Side-chain edits to a minibinder against bacterial serine acetyltransferase

The target, a bacterial serine acetyltransferase, is represented by the sequence: MGFDAMTLYRMAHGLKKRGVPLLPAVLRKAIYYLHSSYIPEDAELGEGTQLGYGGIGVVIHRAAKVGRHVLISQQVTIGGRSGLEGAPVIGDYVRIGAGAKVLGNIHVGDFAVIGANAVVVKDVPSGAVVAGVPAKLIRQDADPLTTYQREMGLLPTRAPPKLTQVPRSSAQASSR

The starting minibinder has the sequence: MNDDDYLDEREFRELASGALFASFENAPTGSFDEVLDALIARGEEVMARIAARRRRTGRPVPAGLQ

This is the structural model for those sequences.
Amino acid sequence: MGFDAMTLYRMAHGLKKRGVPLLPAVLRKAIYYLHSSYIPEDAELGEGTQLGYGGIGVVIHRAAKVGRHVLISQQVTIGGRSGLEGAPVIGDYVRIGAGAKVLGNIHVGDFAVIGANAVVVKDVPSGAVVAGVPAKLIRQDADPLTTYQREMGLLPTRAPPKLTQVPRSSAQASSR
Amino acid sequence: MNDDDYLDEREFRELASGALFASFENAPTGSFDEVLDALIARGEEVMARIAARRRRTGRPVPAGLQ
């Protein structure tokens, strides 16, 4: 069967929006059995959002809202917190590192970067890079759109010293 | 009610395989909306078969299978 988890999710979500009974839940369960992930039809995942390694180990809350062009790596949890209502709202162009846990009724701003295995339980500003358990601010990108465009090859890489990025040689080449 | 409580394992496999097969047949040439239409049509066909079988065997037929 050649259907990846994101394709099955898009079908399930589309059927759910059309009011089709049973089929959305069946596809959600198929995602679980075929891809070892929980990606419910009720969750909102924006256009261009992708799952790393086919979404292995990904768990997403049914009420979660995830923007466009987000990278959700393997083993990521986007979940609620026990005893509390609400689920995360994640902006556009966010990168969520492998194994990260984004928990509770929190907002993650556009272009944020969440480090691998980070536990995020507080709001993350736009363009922020956070990491650790609990996640802490590592740095803040004042112009994350331009940074994103350069990483995607839409703008020239700036020259040395602090502005030059060779296409792979720096640690910032972690985007995919 | 949890949607998982409507179908047993056999019924789930019938509906899942029917839907995936319909998607496969229509994905190369169909728009996304046409693929969804095919899924709906096949799903209704399979759900009707499941409901009929439940009635013959005296099992309750939940509203989602009608």

The site is a largely helical, hydrophobic surface near the target's N-terminus, bordered by the basic residues Arg18 and Lys29. The binder's first helix lies against target Phe3, Met11, Leu23, Val26, Lys29 and Tyr33, while its second runs along the stretch from target Arg10 to Leu22. All structures and binding effects described here come from computational prediction, not from experiment.

(1) Bearing I40L, the binder is predicted to bind far less strongly than the starting design. Binder Ile40, in the second helix, rests against target Leu15 and Val20, whereas the leucine variant cannot be placed on the target with confidence. The two side chains have the same size and similar hydrophobicity, which suggests that the branching of isoleucine matters here. The starting design remains the running best.

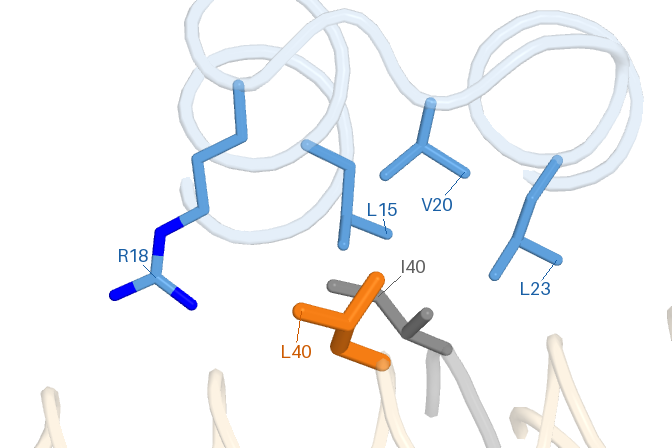
Close-up of I40L, with the old side chain in gray, the new one in orange, and target Leu15, Arg18, Val20 and Leu23 in blue. Dashes in these pictures mark polar contacts in a single prediction; a bond that most other predictions lack is treated as absent in the text.

(2) For D3V, the computed verdict is strongly favorable. Asp3, in the binder's N-terminal loop, has no stable partner, but valine settles against target Ala25, Val26 and Lys29. Binder Met1 also reaches target Leu22 and Ala25 and forms a backbone hydrogen bond with Arg28, while binder Met47 and Leu65 leave target Leu22. Valine is easier to bury than a carboxylate and probably anchors the loop. The edit is carried forward.

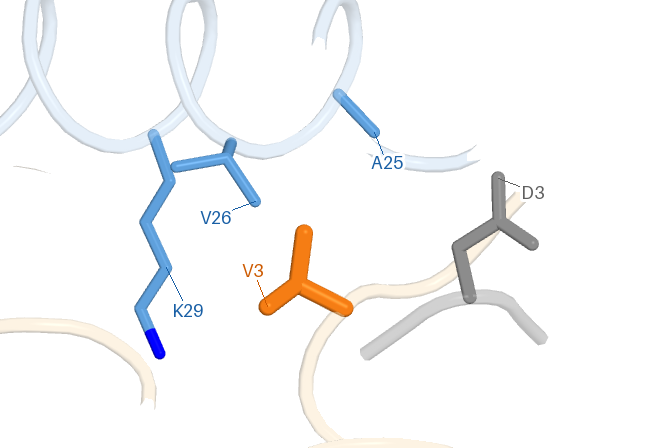
D3V beside target Ala25, Val26 and Lys29, with the previous binder superimposed on the new pose.

(3) The F12Y design is a predicted regression from the running best. Binder Phe12, in the first helix, contacts target Val26, Lys29, Ala30 and Tyr33. Tyrosine keeps most of this packing and hydrogen-bonds to the backbone of target Val26 and Ala30, but binder Val3 loses target Lys29 and binder Leu20 loses target Leu8. Accommodating the hydroxyl may shift the binder at a cost that the new bonds do not repay. Phe12 stays.

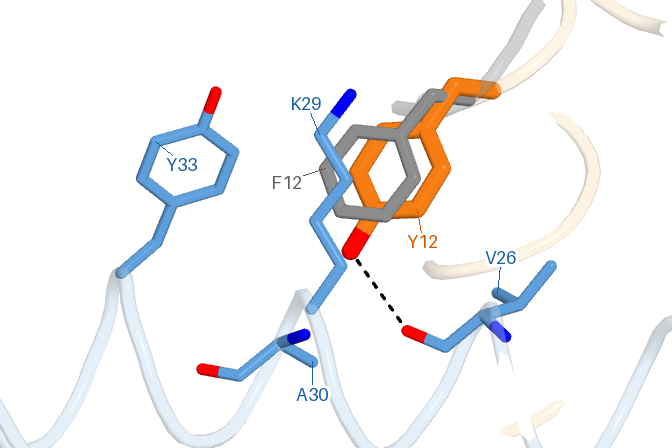
F12Y among target Val26, Lys29, Ala30 and Tyr33.

(4) With E9K in place, the binder is expected to bind about as well as before. Glu9, in the binder's first helix, forms a salt bridge with target Lys29, and lysine finds no lasting contact to replace it. The bridge therefore seems to contribute little, as is common for ion pairs exposed to water. The edit is not kept.

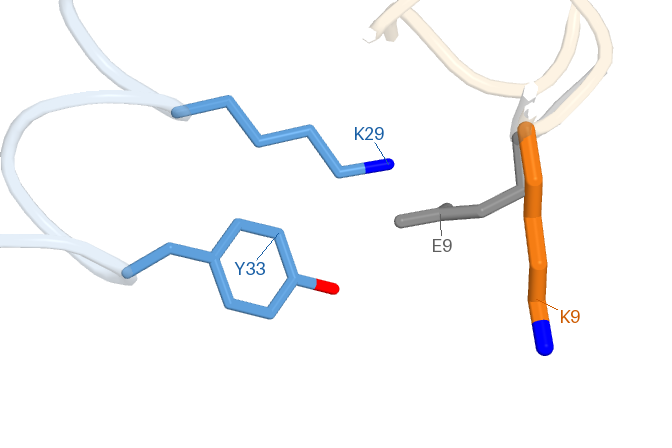
E9K with target Lys29 and Tyr33.

(5) Carrying F24Q, the binder has essentially unchanged predicted affinity. Phe24, in its first helix, leans on target Phe3. Glutamine touches both target Met1 and Phe3, although binder Leu20 loses its contact with the latter. An aromatic ring appears dispensable at position 24, but the running best stands.

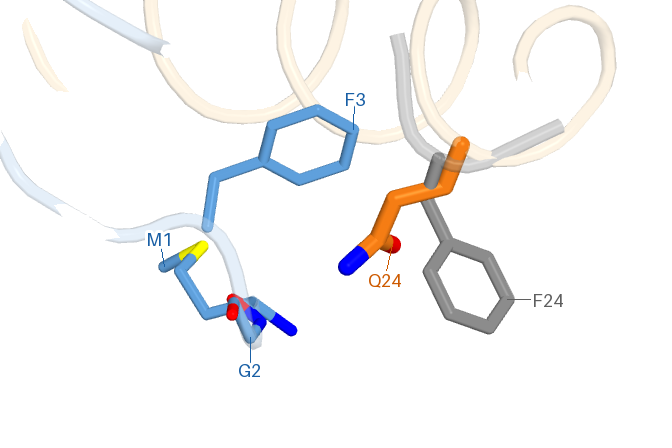
F24Q with target Met1, Gly2 and Phe3.

(6) For S23L, the modelled effect on binding is favorable. Binder Ser23, in the first helix, contacts only target Met11, whereas leucine spans Thr7 and Met11. Binder Phe24 also gains target Met1. The larger, nonpolar side chain plausibly covers the methionine better than a small hydroxyl-bearing one. S23L joins D3V in the running best.

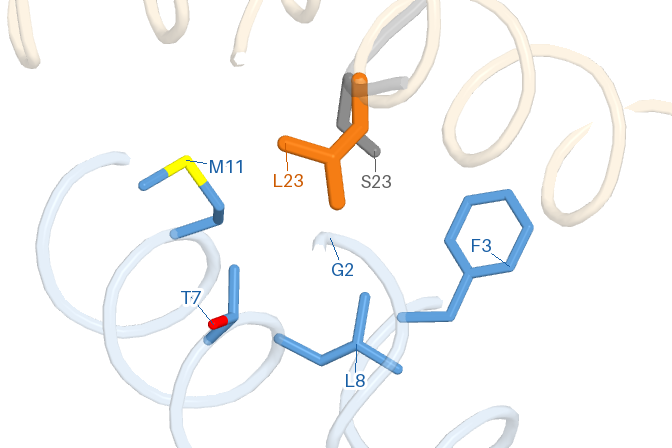
S23L with target Gly2, Phe3, Thr7, Leu8 and Met11.

(7) The F12E design is computed to fall far below the running best. The edit removes the ring that lies among target Val26, Lys29, Ala30 and Tyr33, and no reliable binding arrangement emerges. Although glutamate could in principle pair with target Lys29, this patch seems to call for nonpolar packing, consistent with the milder setback for tyrosine. Phe12 is again retained.

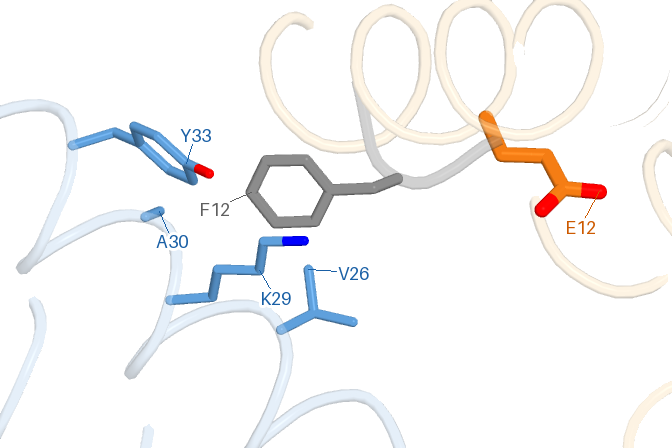
F12E with target Val26, Lys29, Ala30 and Tyr33, the variant superimposed on the earlier design's pose.

(8) With L39M in place, predicted binding is much the same. Binder Leu39, in the second helix, contacts target Met11 and Leu15, and methionine exchanges Leu15 for target Leu27. Binder Phe21, Ala27 and Phe32 gain target Met1, Phe3 and Gly14, respectively, while binder Leu20 loses target Phe3. One hydrophobic arrangement apparently substitutes for another, and the edit is set aside.

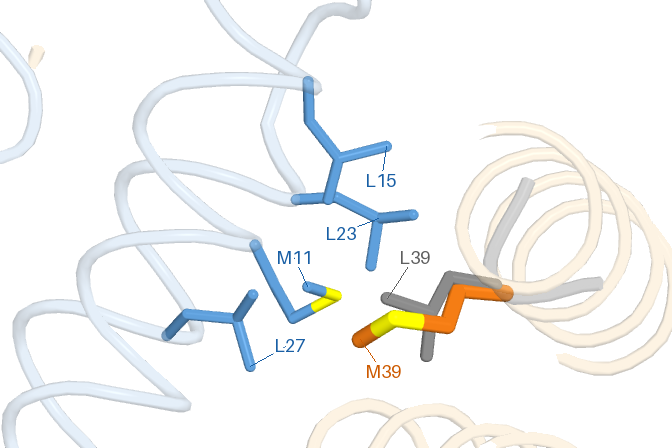
L39M with target Met11, Leu15, Leu23 and Leu27.

(9) Bearing A19L+F24A, the binder is predicted to bind more strongly. In its first helix, Ala19 only grazes target Leu23 and Leu27, whereas leucine packs against both, and Ala24 keeps the contacts that Phe24 makes with target Met1 and Phe3. Binder Phe32 gains target Gly14, binder Leu7 and Leu15 leave target Leu22, and binder Leu20 leaves target Phe3. Better filling at position 19 is a reasonable explanation, but neither edit is tested alone. Both are carried forward.

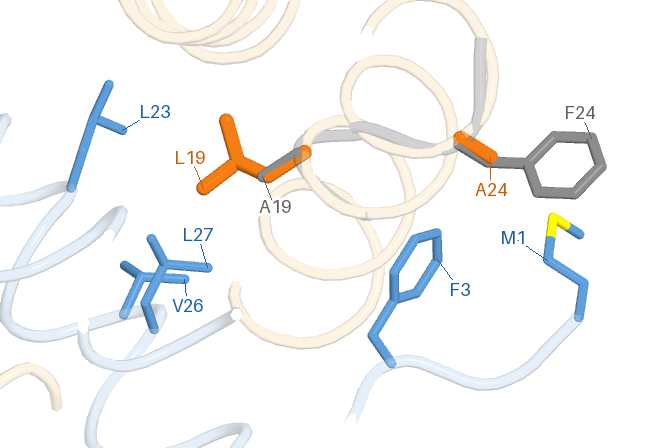
A19L+F24A with target Met1, Phe3, Leu23, Val26 and Leu27.

(10) For E9R+F32Y, the computed verdict is neutral. Arginine at binder position 9, like lysine, gives up the salt bridge with target Lys29. In the binder's second helix, Phe32 lies against target Arg10, Met11 and Gly14, while tyrosine keeps Met11 and hydrogen-bonds to the Arg10 backbone. Binder Leu39 also gains target Leu15. The edits may each be minor or may offset one another, and neither is kept.

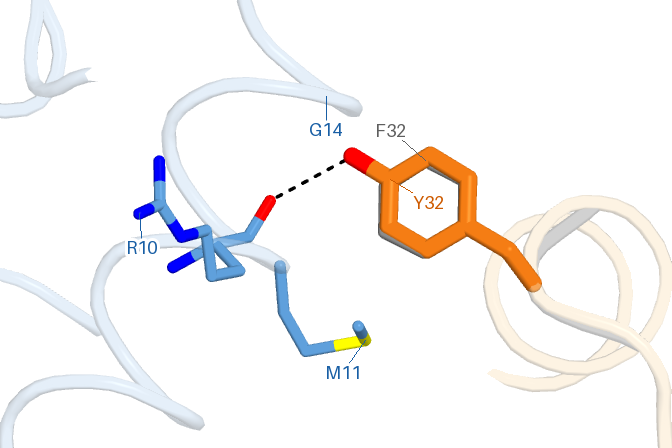
F32Y with target Arg10, Met11 and Gly14.

(11) The G43D design is a step down from the running best in predicted binding. Gly43, in the binder's second helix, scarcely reaches target Leu23. Aspartate does contact it, while binder Ala24 loses target Met1. A carboxylate pressed against leucine probably sheds water without finding a polar partner, so the added contact need not help. Gly43 stays.

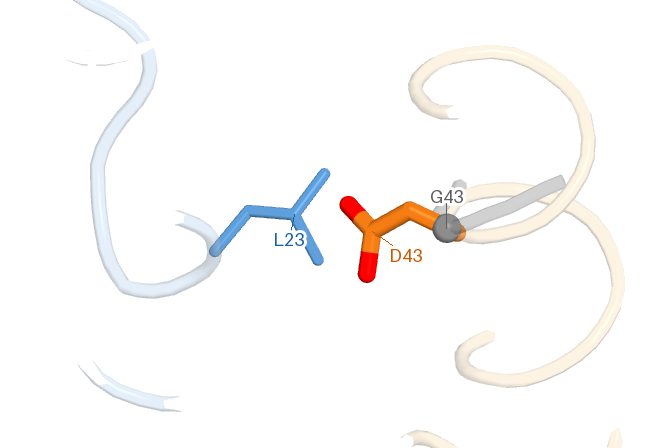
G43D beside target Leu23.

(12) With L20F in place, the binder is expected to hold the target about equally well. Leu20, in its first helix, touches target Leu8, and phenylalanine extends this contact to target Ala30 and Leu34. The contacts do not explain why the wider reach brings no gain. The running best is unchanged.

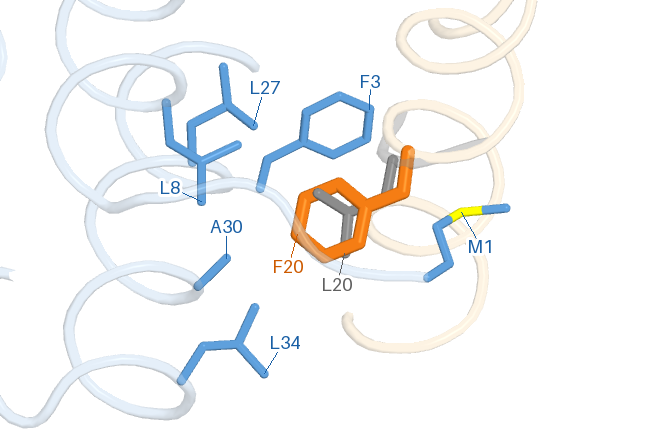
L20F with target Met1, Phe3, Leu8, Leu27, Ala30 and Leu34.

(13) Carrying L19K, the binder has far weaker modelled binding. The packing of binder Leu19 against target Leu23 and Leu27 disappears, and lysine makes no persistent contact. Binder Leu20 loses target Leu8, and binder Leu23 loses target Phe3 and Met11. New contacts from binder Leu7 to target Leu22, and from binder Phe21 to target Phe3 and Leu8, do not compensate. A charge facing this hydrophobic patch likely displaces the first helix. Leu19 is retained.

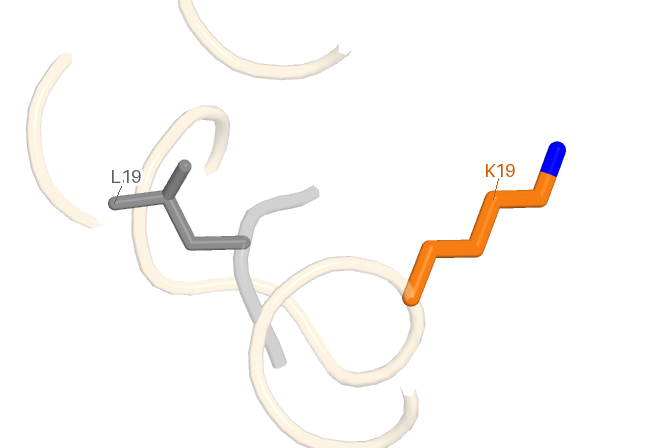
L19K, with the previous binder superimposed on the new pose.

(14) For L15F+I40M, the predicted verdict is strongly unfavorable. Binder Leu15, in the first helix, contacts target Leu23 and Val26, to which phenylalanine adds Leu22. Binder Met40 keeps isoleucine's partners, target Leu15 and Val20. Binder Ala24 and Phe32 lose target Met1 and Gly14, respectively, which hardly explains so large a drop. The result for I40L casts suspicion on position 40, but either edit could be responsible. Both are discarded.

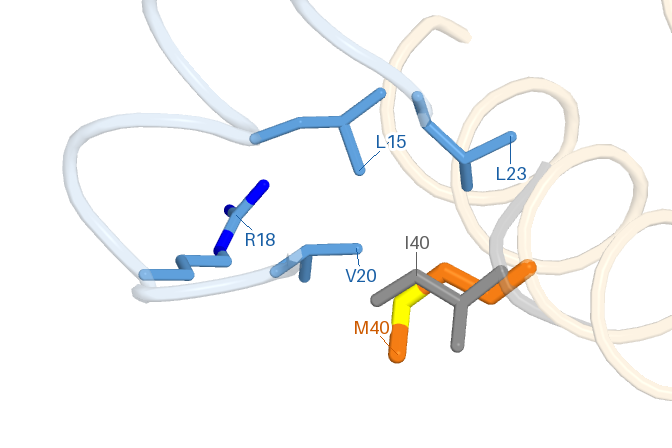
I40M with target Leu15, Arg18, Val20 and Leu23.

(15) The M47K design is computed to be about level with the running best. Binder Met47, in the second helix, touches target Leu23, whereas lysine touches target Leu22, as binder Leu15 now does too. Lysine may pack through its aliphatic stem while leaving its charge in water. The edit is not adopted.

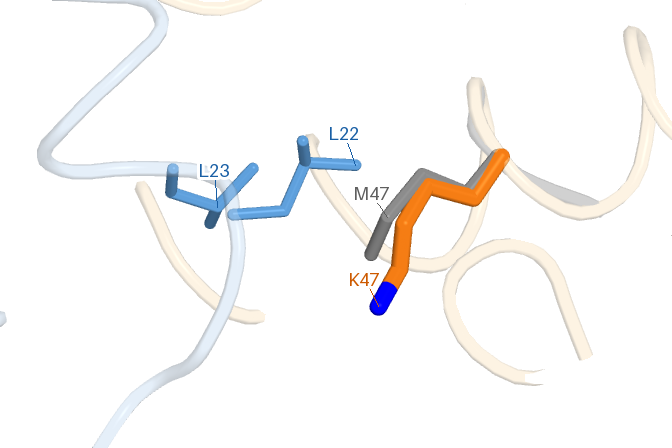
M47K with target Leu22 and Leu23.

The best design overall carries D3V+A19L+S23L+F24A, has a confidently modelled interface, and is predicted to bind far better than the start. Its sequence is: MNVDDYLDEREFRELASGLLFALAENAPTGSFDEVLDALIARGEEVMARIAARRRRTGRPVPAGLQ

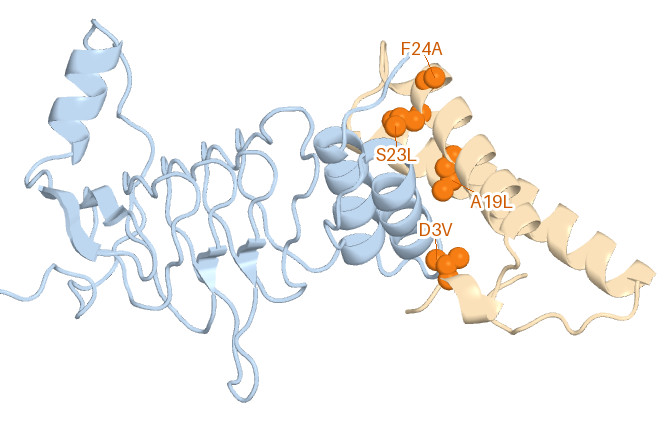
The whole final complex, with the target in pale blue, the binder in pale orange, and the side chains that differ from the start as orange spheres.

Taken together, the predictions favor a binder that covers this site with well-fitted nonpolar side chains. Binder Val3 meets target Ala25, Val26 and Lys29, and binder Phe12 lays its ring between target Val26 and Tyr33. Binder Leu19 covers target Leu23 and Leu27, binder Leu23 covers target Phe3 and Met11, and the β-branched binder Ile40 fits against target Leu15 and Val20. Binder Asp33, Leu36 and Asp37 engage target Arg18, although their importance is untested. Binder positions 9, 20, 24, 39 and 47 tolerate the alternatives tried, as does 32 within a paired edit. The predictions disfavor charge at binder positions 12, 19 and 43, a hydroxyl on the Phe12 ring, and even the conservative exchange of Ile40 for leucine.